Nanobody replacements against a Streptomyces HEAT repeat protein

A lone tryptophan stands out on the helical face of the target, a HEAT repeat domain-containing protein from Streptomyces, in a site rich in charged residues. The binder is a 126-residue nanobody. Every structure and binding effect here is inferred by computation, and none has been observed.

Target sequence: MESAWEELNGSHAGRRRDLCLDAVGDVLETGRLTASEAERAVERLIGIAVCDEDHWVRESALHAVCTASTHYALPYRVVEPLAVGVDAFEPLLLPYVLAILGCTHDQAALPAVERFLQHSSPDVRREAEEAVSELHWSRGSARPTAP

Starting nanobody: QVQLVESGGGLVQPGGSLRLSCAASGSILRRIESGWYRQAPGKQRELVAHIDYYGDTDYADSVKGRFTISRDNAKNTVYLQMNSLKPEDTAVYYCNERFRILPRGRNGKGSLYTSWGQGTQVTVSS

Co-folded model of the target and the binder:
């Protein structure tokens, strides 16, 4: 993990920076970090996703957070900046944001997600529907996880 | 599931042109890299042309200046324009794509996938 962060800080090209973020995502995918370590990495990735100007760097950051959300229980407070800034994401990035918010299983995410149920993009609408389902599912239903 | 379907192959005379298409079905969030490979009878499959997500291309020496790879992300399609075709270009042409889809499910594996098309025949003869 630290070598990927160090390479990111030394890189000036978007291509190299997005590959560094993909490497962070690969570490998150192992599920071998502590919850605290994973939350700190996710917070840094979200900061990049919100603030960076390069589309592919933002995509790699969001992909890594989305990967982490399948391996760790990320509380809403950790991903809240994505909900607050949701209108600043272009449609190609929104599926990641909606999936991350849905995976919190926290109804605090619902107002941000529901706004996209009528979006012009079919991919965005589909992910908004999935996220709403995930958030309602968590209300007290227990079910086996299917892939 | 992403399925790849090649089209545009056929019989053509030497010096002719063909345009191959590789259409992807399914939702791809990011196409990482795409390539065209070919396999002639009795030979190993070889890389012909490659394009990455920034648009940088690379070609086998035997096709440089004659073949051009391009892509249309809106149509989920990768193309191979083949000009000045020669009998030695006769082969089955395969597209290959590495791509990502949205990570899903508990303990989801990495979103990076590789798929191959079934191939399209190109025959160059008089």
């Amino acid at each position: 993990m630290e070598s990927a962060w160090e390479e990111l800080n030394g890189s000036h090209a978007g291509r190299r920076r997005d590959l560094c973020l993909d490497a962070v995502g690969d570490v998150l995918e192992t599920g071998r970090l502590t919850a605290s370590e994973a939350e700190r990495a996710v917070e840094r990735l979200i900061g990049i996703a919100v603030c960076d100007e390069d589309h592919w760097v933002r995509e790699s950051a969001l992909h890594a957070v989305c990967t982490a959300s399948t391996h760790y229980a990320l509380p809403y407070r950790v991903v809240e900046p994505l909900a607050v800034g949701v209108d600043a994401f272009e449609p190609l990035l929104l599926p990641y944001v909606l999936a991350i918010l849905g995976c919190t299983h926290d109804q605090a995410a619902l107002p941000a997600v529901e706004r996209f149920l009528q979006h012009s993009s079919p991919d965005v609408r589909r992910e908004a529907e999935e996220a709403v389902s995930e958030l309602h599912w968590s209300r007290g239903s227990a079910r086996p996880t299917a892939p | 599931q992403v399925q790849l379907v090649e089209s545009g192959g056929g019989l053509v005379q030497p010096g002719g042109s063909l345009r191959l298409s590789c259409a992807a079905s399914g939702s791809i969030l990011r196409r990482i890299e795409s390539g065209w490979y070919r396999q002639a009878p009795g030979k190993q499959r070889e890389l012909v042309a490659h394009i990455d997500y920034y648009g940088d291309t690379d070609y086998a020496d035997s096709v440089k200046g004659r073949f051009t790879i391009s892509r249309d992300n809106a149509k989920n399609t990768v193309y191979l324009q083949m000009n000045s075709l020669k009998p030695e270009d006769t082969a089955v042409y395969y597209c290959n794509e590495r791509f990502r889809i949205l990570p899903r499910g508990r303990n989801g594996k990495g979103s990076l996938y590789t798929s191959w098309g079934q191939g399209t025949q190109v025959t160059v003869s008089s």

Numbering runs sequentially along each chain and follows no antibody scheme. Replacements are always in the binder, and each design is compared with the best so far, the working design. At the outset, CDR1 reaches the target's Trp56 and Tyr96, CDR2 meets its Arg15, and CDR3 spreads across its Asp22, His63 and Glu127.

1. My guess from the modelling is that tyrosine in place of Leu29 (CDR1), with alanine in place of Tyr54 (CDR2), weakens binding. Leu29 rests on the target's Pro95 and Tyr96, while Tyr54 lies against the target's Arg15 and hydrogen-bonds to its backbone. Alanine cannot cover that distance, and a ring at 29 may crowd its neighbours, but no reliable pose emerges to test either idea.

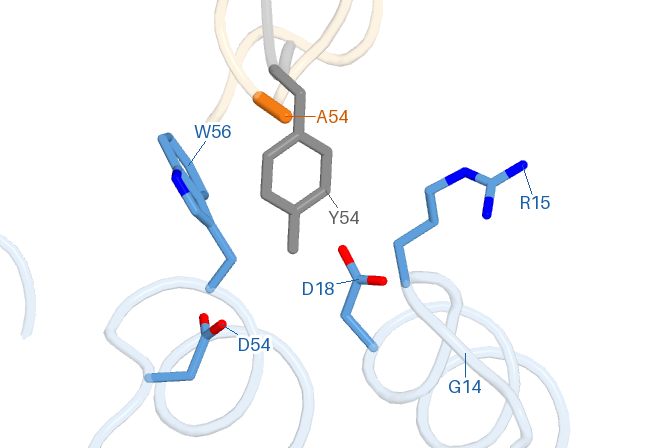
Alanine in place of Tyr54 near the target's Arg15 and Trp56, with the old side chain gray, the new one orange and target residues blue. Only one of the repeated predictions is pictured each time, with dashes for its possible hydrogen bonds; a bond that most other predictions lack is treated as absent in the text.

2. With isoleucine in place of Arg100 and tyrosine in place of Gly108, both in CDR3, the predicted complex is looser than the working design's. Arg100 forms salt bridges with the target's Asp22 and Glu59, hydrogen-bonds to Ser60 and leans on His63. Gly108 only grazes the target's Glu29. The new pose is uncertain, but leaving two carboxylates beside a hydrocarbon is a plausible cost.

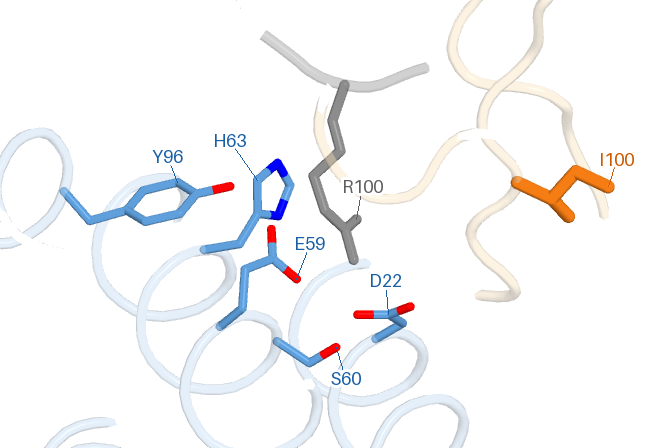
Isoleucine in place of Arg100, overlaid on the earlier pose, near the target's Asp22, Glu59 and His63.

3. Due to phenylalanine in place of Tyr54 and glycine in place of Arg104 (CDR3), the modelled interaction is undermined. Phenylalanine keeps the ring but lacks the hydroxyl available for bonding to the target's Arg15 backbone. Glycine gives up a salt bridge to the target's Glu127, though it also removes a positive charge near Arg126. Without a dependable pose, the two effects cannot be separated.

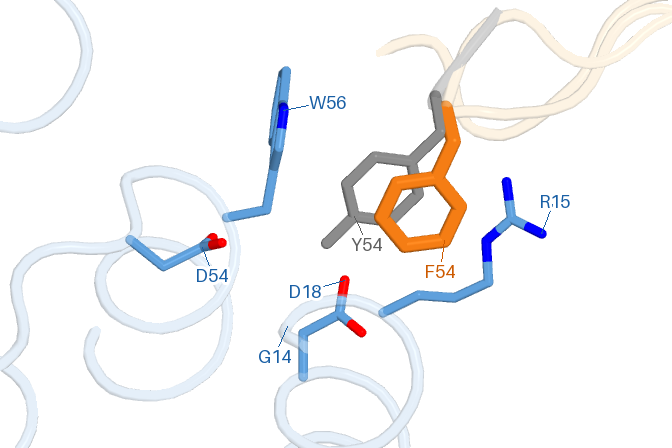
Phenylalanine in place of Tyr54, overlaid on the earlier pose, near the target's Arg15 and Asp18.

4. The form with phenylalanine in place of Ile101 and leucine in place of Asn107, both in CDR3, is predicted to perform worse than the working design. Ile101 just brushes the target's His63, Asn107 has no lasting partner, and the variant cannot be placed with confidence. The contacts do not explain this result.

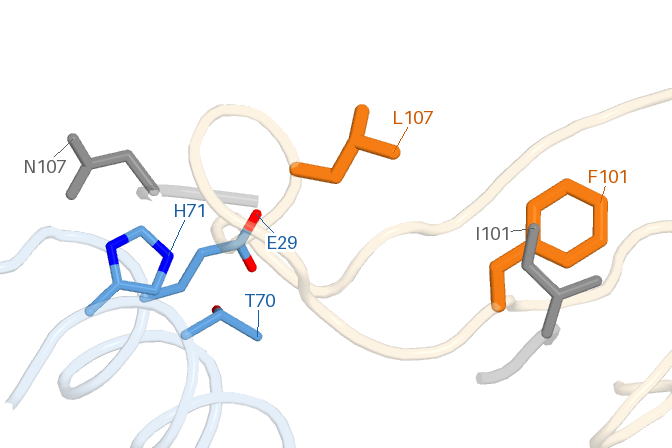
Phenylalanine in place of Ile101 and leucine in place of Asn107, overlaid on the earlier pose, with the target's Glu29, Thr70 and His71.

5. With asparagine in place of Arg100 and glutamine in place of Asn107, the binder may well bind less avidly, by prediction. Its pose is unresolved. Asparagine is polar but short and neutral, so it cannot reproduce the salt bridges to the target's Asp22 and Glu59. That seems a likelier cause than lengthening an amide with no regular contact.

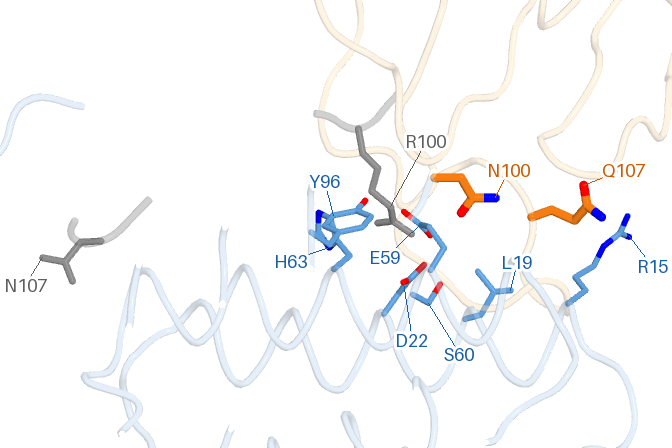
Asparagine in place of Arg100 and glutamine in place of Asn107, overlaid on the earlier pose, with the target's Asp22, Glu59 and Ser60.

6. Aspartate in place of Glu33 (CDR1) and arginine in place of Tyr54: strongly favorable in the prediction. Position 33 has no stable contact before or after. Arg54 forms salt bridges with the target's Asp18 and Asp54, hydrogen-bonds to the Gly14 backbone, and lies against Gly14, Arg15 and Trp56. The two acids probably outweigh its closeness to the positive Arg15, although the replacements are not tested apart.

CDR1 also rearranges. The binder's Ile28, Arg30 and Arg31 gain contacts with the target's Asp123, Leu92 backbone and Asp22, respectively, while its Ser27, Leu29 and Arg30 let go of the target's Arg126, Tyr96 and Asp18. Both replacements enter the working design.

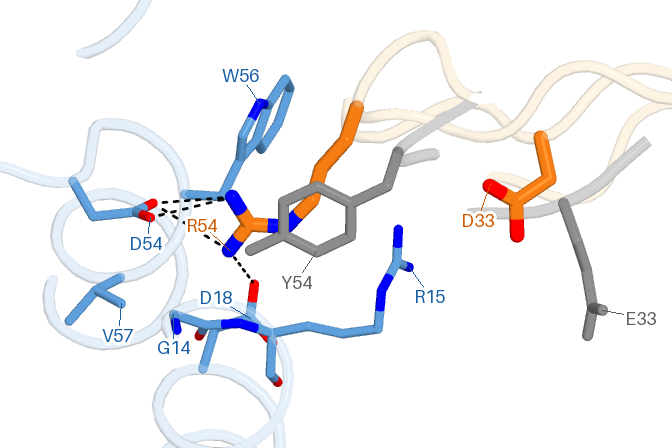
Arginine in place of Tyr54 and aspartate in place of Glu33, with the target's Gly14, Asp18, Asp54 and Trp56.

7. My guess, on computed grounds, is that glycine in place of Asn107, with histidine in place of Gly108, strengthens binding. The old residues only skim the target. Now Gly107 makes a backbone-to-backbone hydrogen bond with the target's Thr70, and His108 sits on Thr70 with backbone hydrogen bonds to it and His71. The binder's Pro103 also reaches the target's Tyr96. Glycine's flexibility may let the loop settle closer. Both replacements are carried forward.

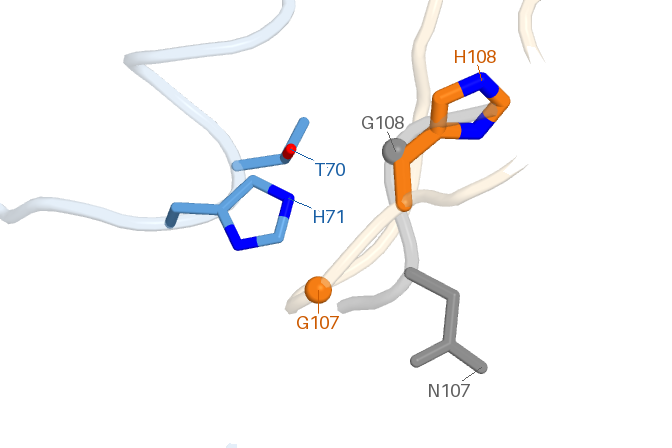
Glycine in place of Asn107 and histidine in place of Gly108, beside the target's Thr70 and His71.

8. The complex bearing tyrosine in place of Arg54 and serine in place of Arg106 (CDR3) is expected to be much looser than the working design's. No trustworthy pose is found. Arg106 hardly meets the target's Thr70, so suspicion falls on the neutral tyrosine, which cannot form salt bridges with the target's Asp18 and Asp54.

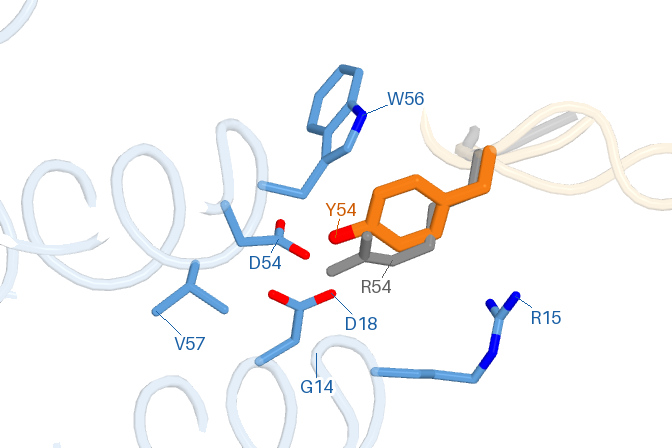
Tyrosine in place of Arg54, overlaid on the earlier pose, near the target's Asp18, Asp54 and Trp56.

9. Due to tyrosine in place of Arg54 and glycine in place of His108, the predicted interaction is severely undermined. Both positions revert to their starting residues, giving up the charge at 54 and the side chain that rests on the target's Thr70. The pose is undetermined, but retaining Asp33 and Gly107 evidently does not preserve the gains.

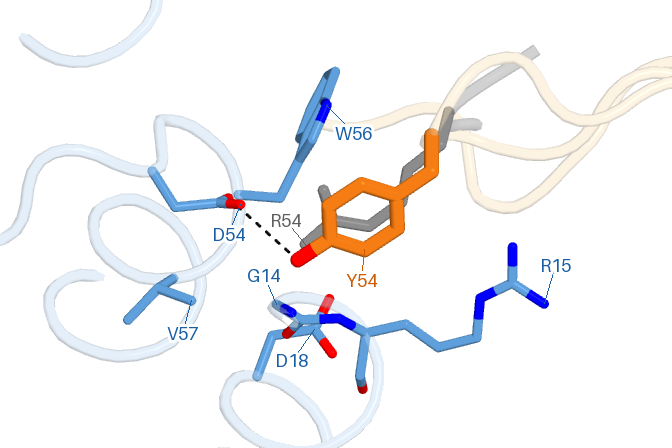
Tyrosine in place of Arg54, with the target's Gly14, Arg15 and Asp18.

10. The form with methionine in place of Leu102 and histidine in place of Arg104, both in CDR3, performs far worse in the modelling. Leu102 nestles among the target's Cys66, Pro95, Tyr96, Ala99 and Glu127, whereas Met102 only grazes Pro95 and Glu127. His104 loses the Glu127 salt bridge and finds no substitute. The binder shifts, pulling its Arg30, Pro103 and Gly107 off the target's Pro95, Tyr96 and Thr70. A branched side chain may fit this patch better, though the lost charge could matter as much.

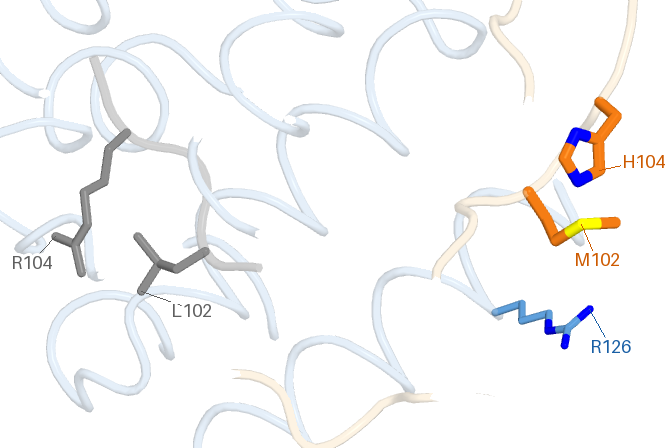
Methionine in place of Leu102 and histidine in place of Arg104, with the old binder overlaid on the new pose, near the target's Arg126.

11. With lysine in place of Arg54 and tyrosine in place of Arg104, the binder is predicted to bind far less avidly. Lys54 keeps the target's Asp18 and Trp56 but misses Asp54, and its backbone partner changes from Gly14 to Arg15. Arginine's broad guanidinium may be better at spanning two acids. Tyr104 abandons the target's Glu127 and merely brushes Thr70. As the pose moves, the binder's Asp52, Arg30 and Pro103 lose the target's Arg15, Pro95 and Tyr96. Either replacement could be responsible.

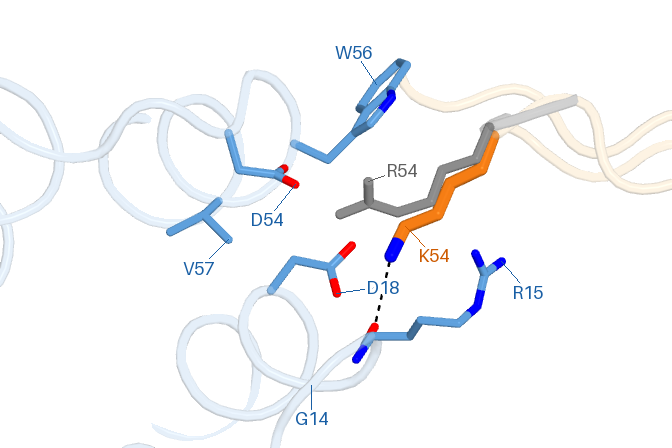
Lysine in place of Arg54, near the target's Arg15, Asp18, Asp54 and Trp56.

12. Histidine in place of Tyr53 and serine in place of Asp56, both in CDR2: strongly unfavorable as computed. Tyr53 hydrogen-bonds to the target's Asp18 and lies on its Trp56, while the binder's Asp56 pairs with the target's Arg15. The smaller ring may fall short, and serine has no charge to offer, but no credible pose confirms this.

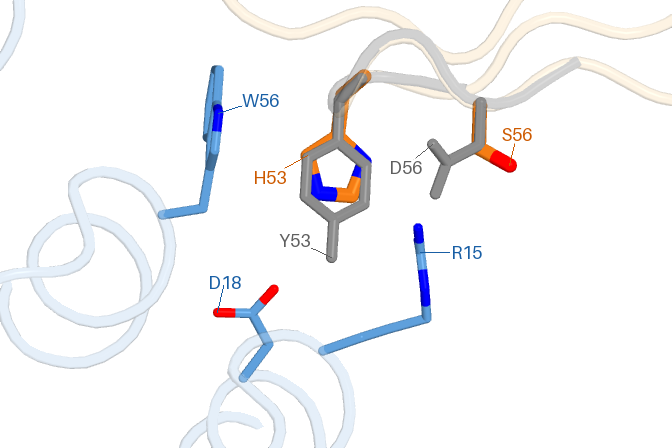
Histidine in place of Tyr53 and serine in place of Asp56, overlaid on the earlier pose, by the target's Arg15, Asp18 and Trp56.

13. My guess from the prediction is that asparagine in place of Arg54, with phenylalanine in place of Gly107, weakens binding greatly. The variant has no settled pose. Asparagine lacks the reach and charge for the target's Asp18 and Asp54, and a bulky residue at 107 may hinder the backbone's approach to the target's Thr70.

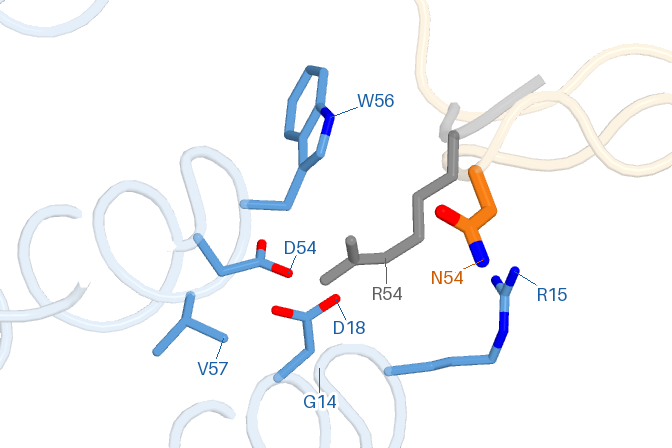
Asparagine in place of Arg54, overlaid on the earlier pose, near the target's Asp18 and Asp54.

14. With lysine in place of Asp52 (CDR2) and methionine in place of Arg100, the modelled complex is far looser than the working design's, and its geometry is uncertain. Lysine turns a salt bridge with the target's Arg15 into a potential repulsion. Methionine might still lean on the target's His63, but like isoleucine and asparagine it leaves Asp22 and Glu59 without this positive partner.

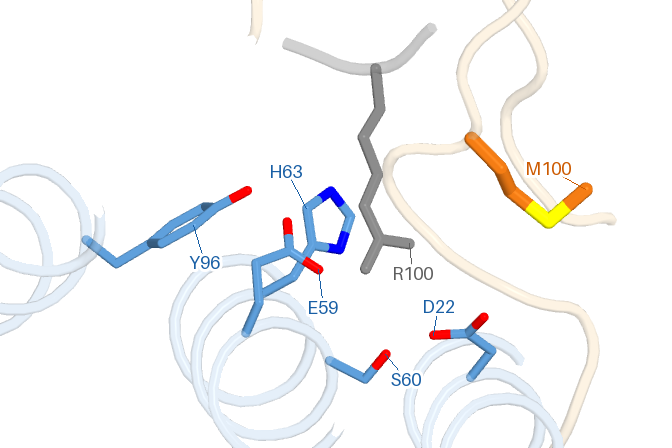
Methionine in place of Arg100, overlaid on the earlier pose, near the target's Asp22, Glu59 and His63.

15. Due to tyrosine in place of Arg54 and tyrosine in place of Gly105 (CDR3), the computed interaction is badly undermined, with no convincing pose. Gly105 has only a glancing contact with the target's Thr70. Tyrosine at 54 has now fared poorly beside three different companions, which points to the missing arginine without clearing the others.

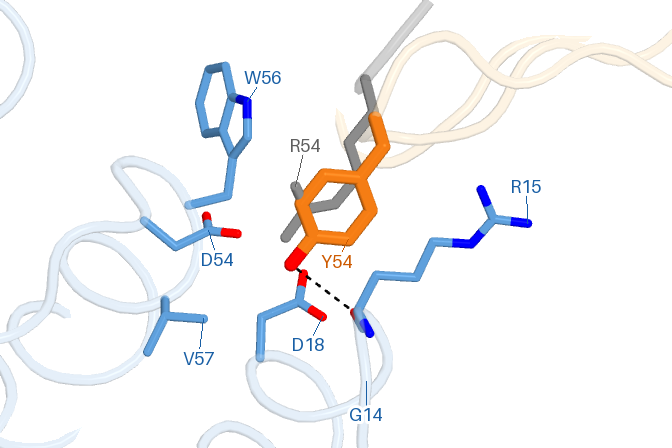
Tyrosine in place of Arg54, with the target's Asp18, Asp54 and Trp56.

The best design overall is design 7, which carries Asp33, Arg54, Gly107 and His108. It is predicted to bind far better than the starting nanobody, with moderate confidence in the modelled interface.

Final nanobody: QVQLVESGGGLVQPGGSLRLSCAASGSILRRIDSGWYRQAPGKQRELVAHIDYRGDTDYADSVKGRFTISRDNAKNTVYLQMNSLKPEDTAVYYCNERFRILPRGRGHKGSLYTSWGQGTQVTVSS

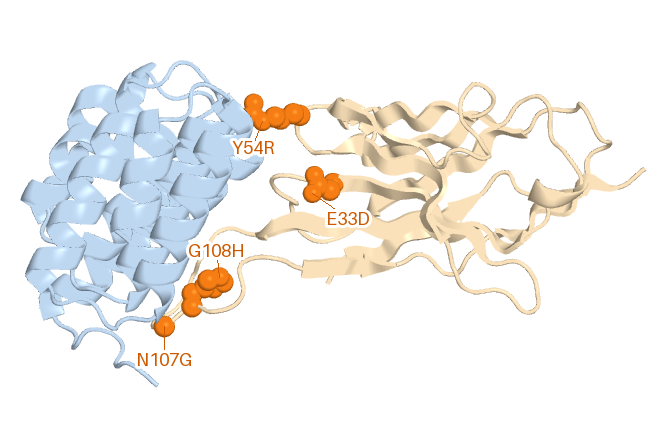
The final complex, with the target pale blue, the binder pale orange and the side chains that differ from the start as orange spheres.

The predictions favor a binder that answers this target's acids with arginines: Arg54 for the target's Asp18 and Asp54, Arg31 and Arg100 for Asp22 and Glu59, Arg104 for Glu127, and Arg30 for Asp123. The target's Arg15 calls for the opposite charge, supplied by the binder's Asp52 and Asp56, and its Trp56 is covered by Tyr53, Arg31 and Arg54.

In CDR3, they favor compact nonpolar Leu102 and Pro103 on the target's patch around Cys66 and Tyr96, then Gly107 and His108 for backbone bonding at the target's Thr70 and His71. They disfavor neutral residues at binder positions 54, 100 and 104, a positive charge at 52, and bulky hydrophobic residues at 107. Since every design changes two residues, each single-position preference is an inference, and the CDR1 contacts are largely untested.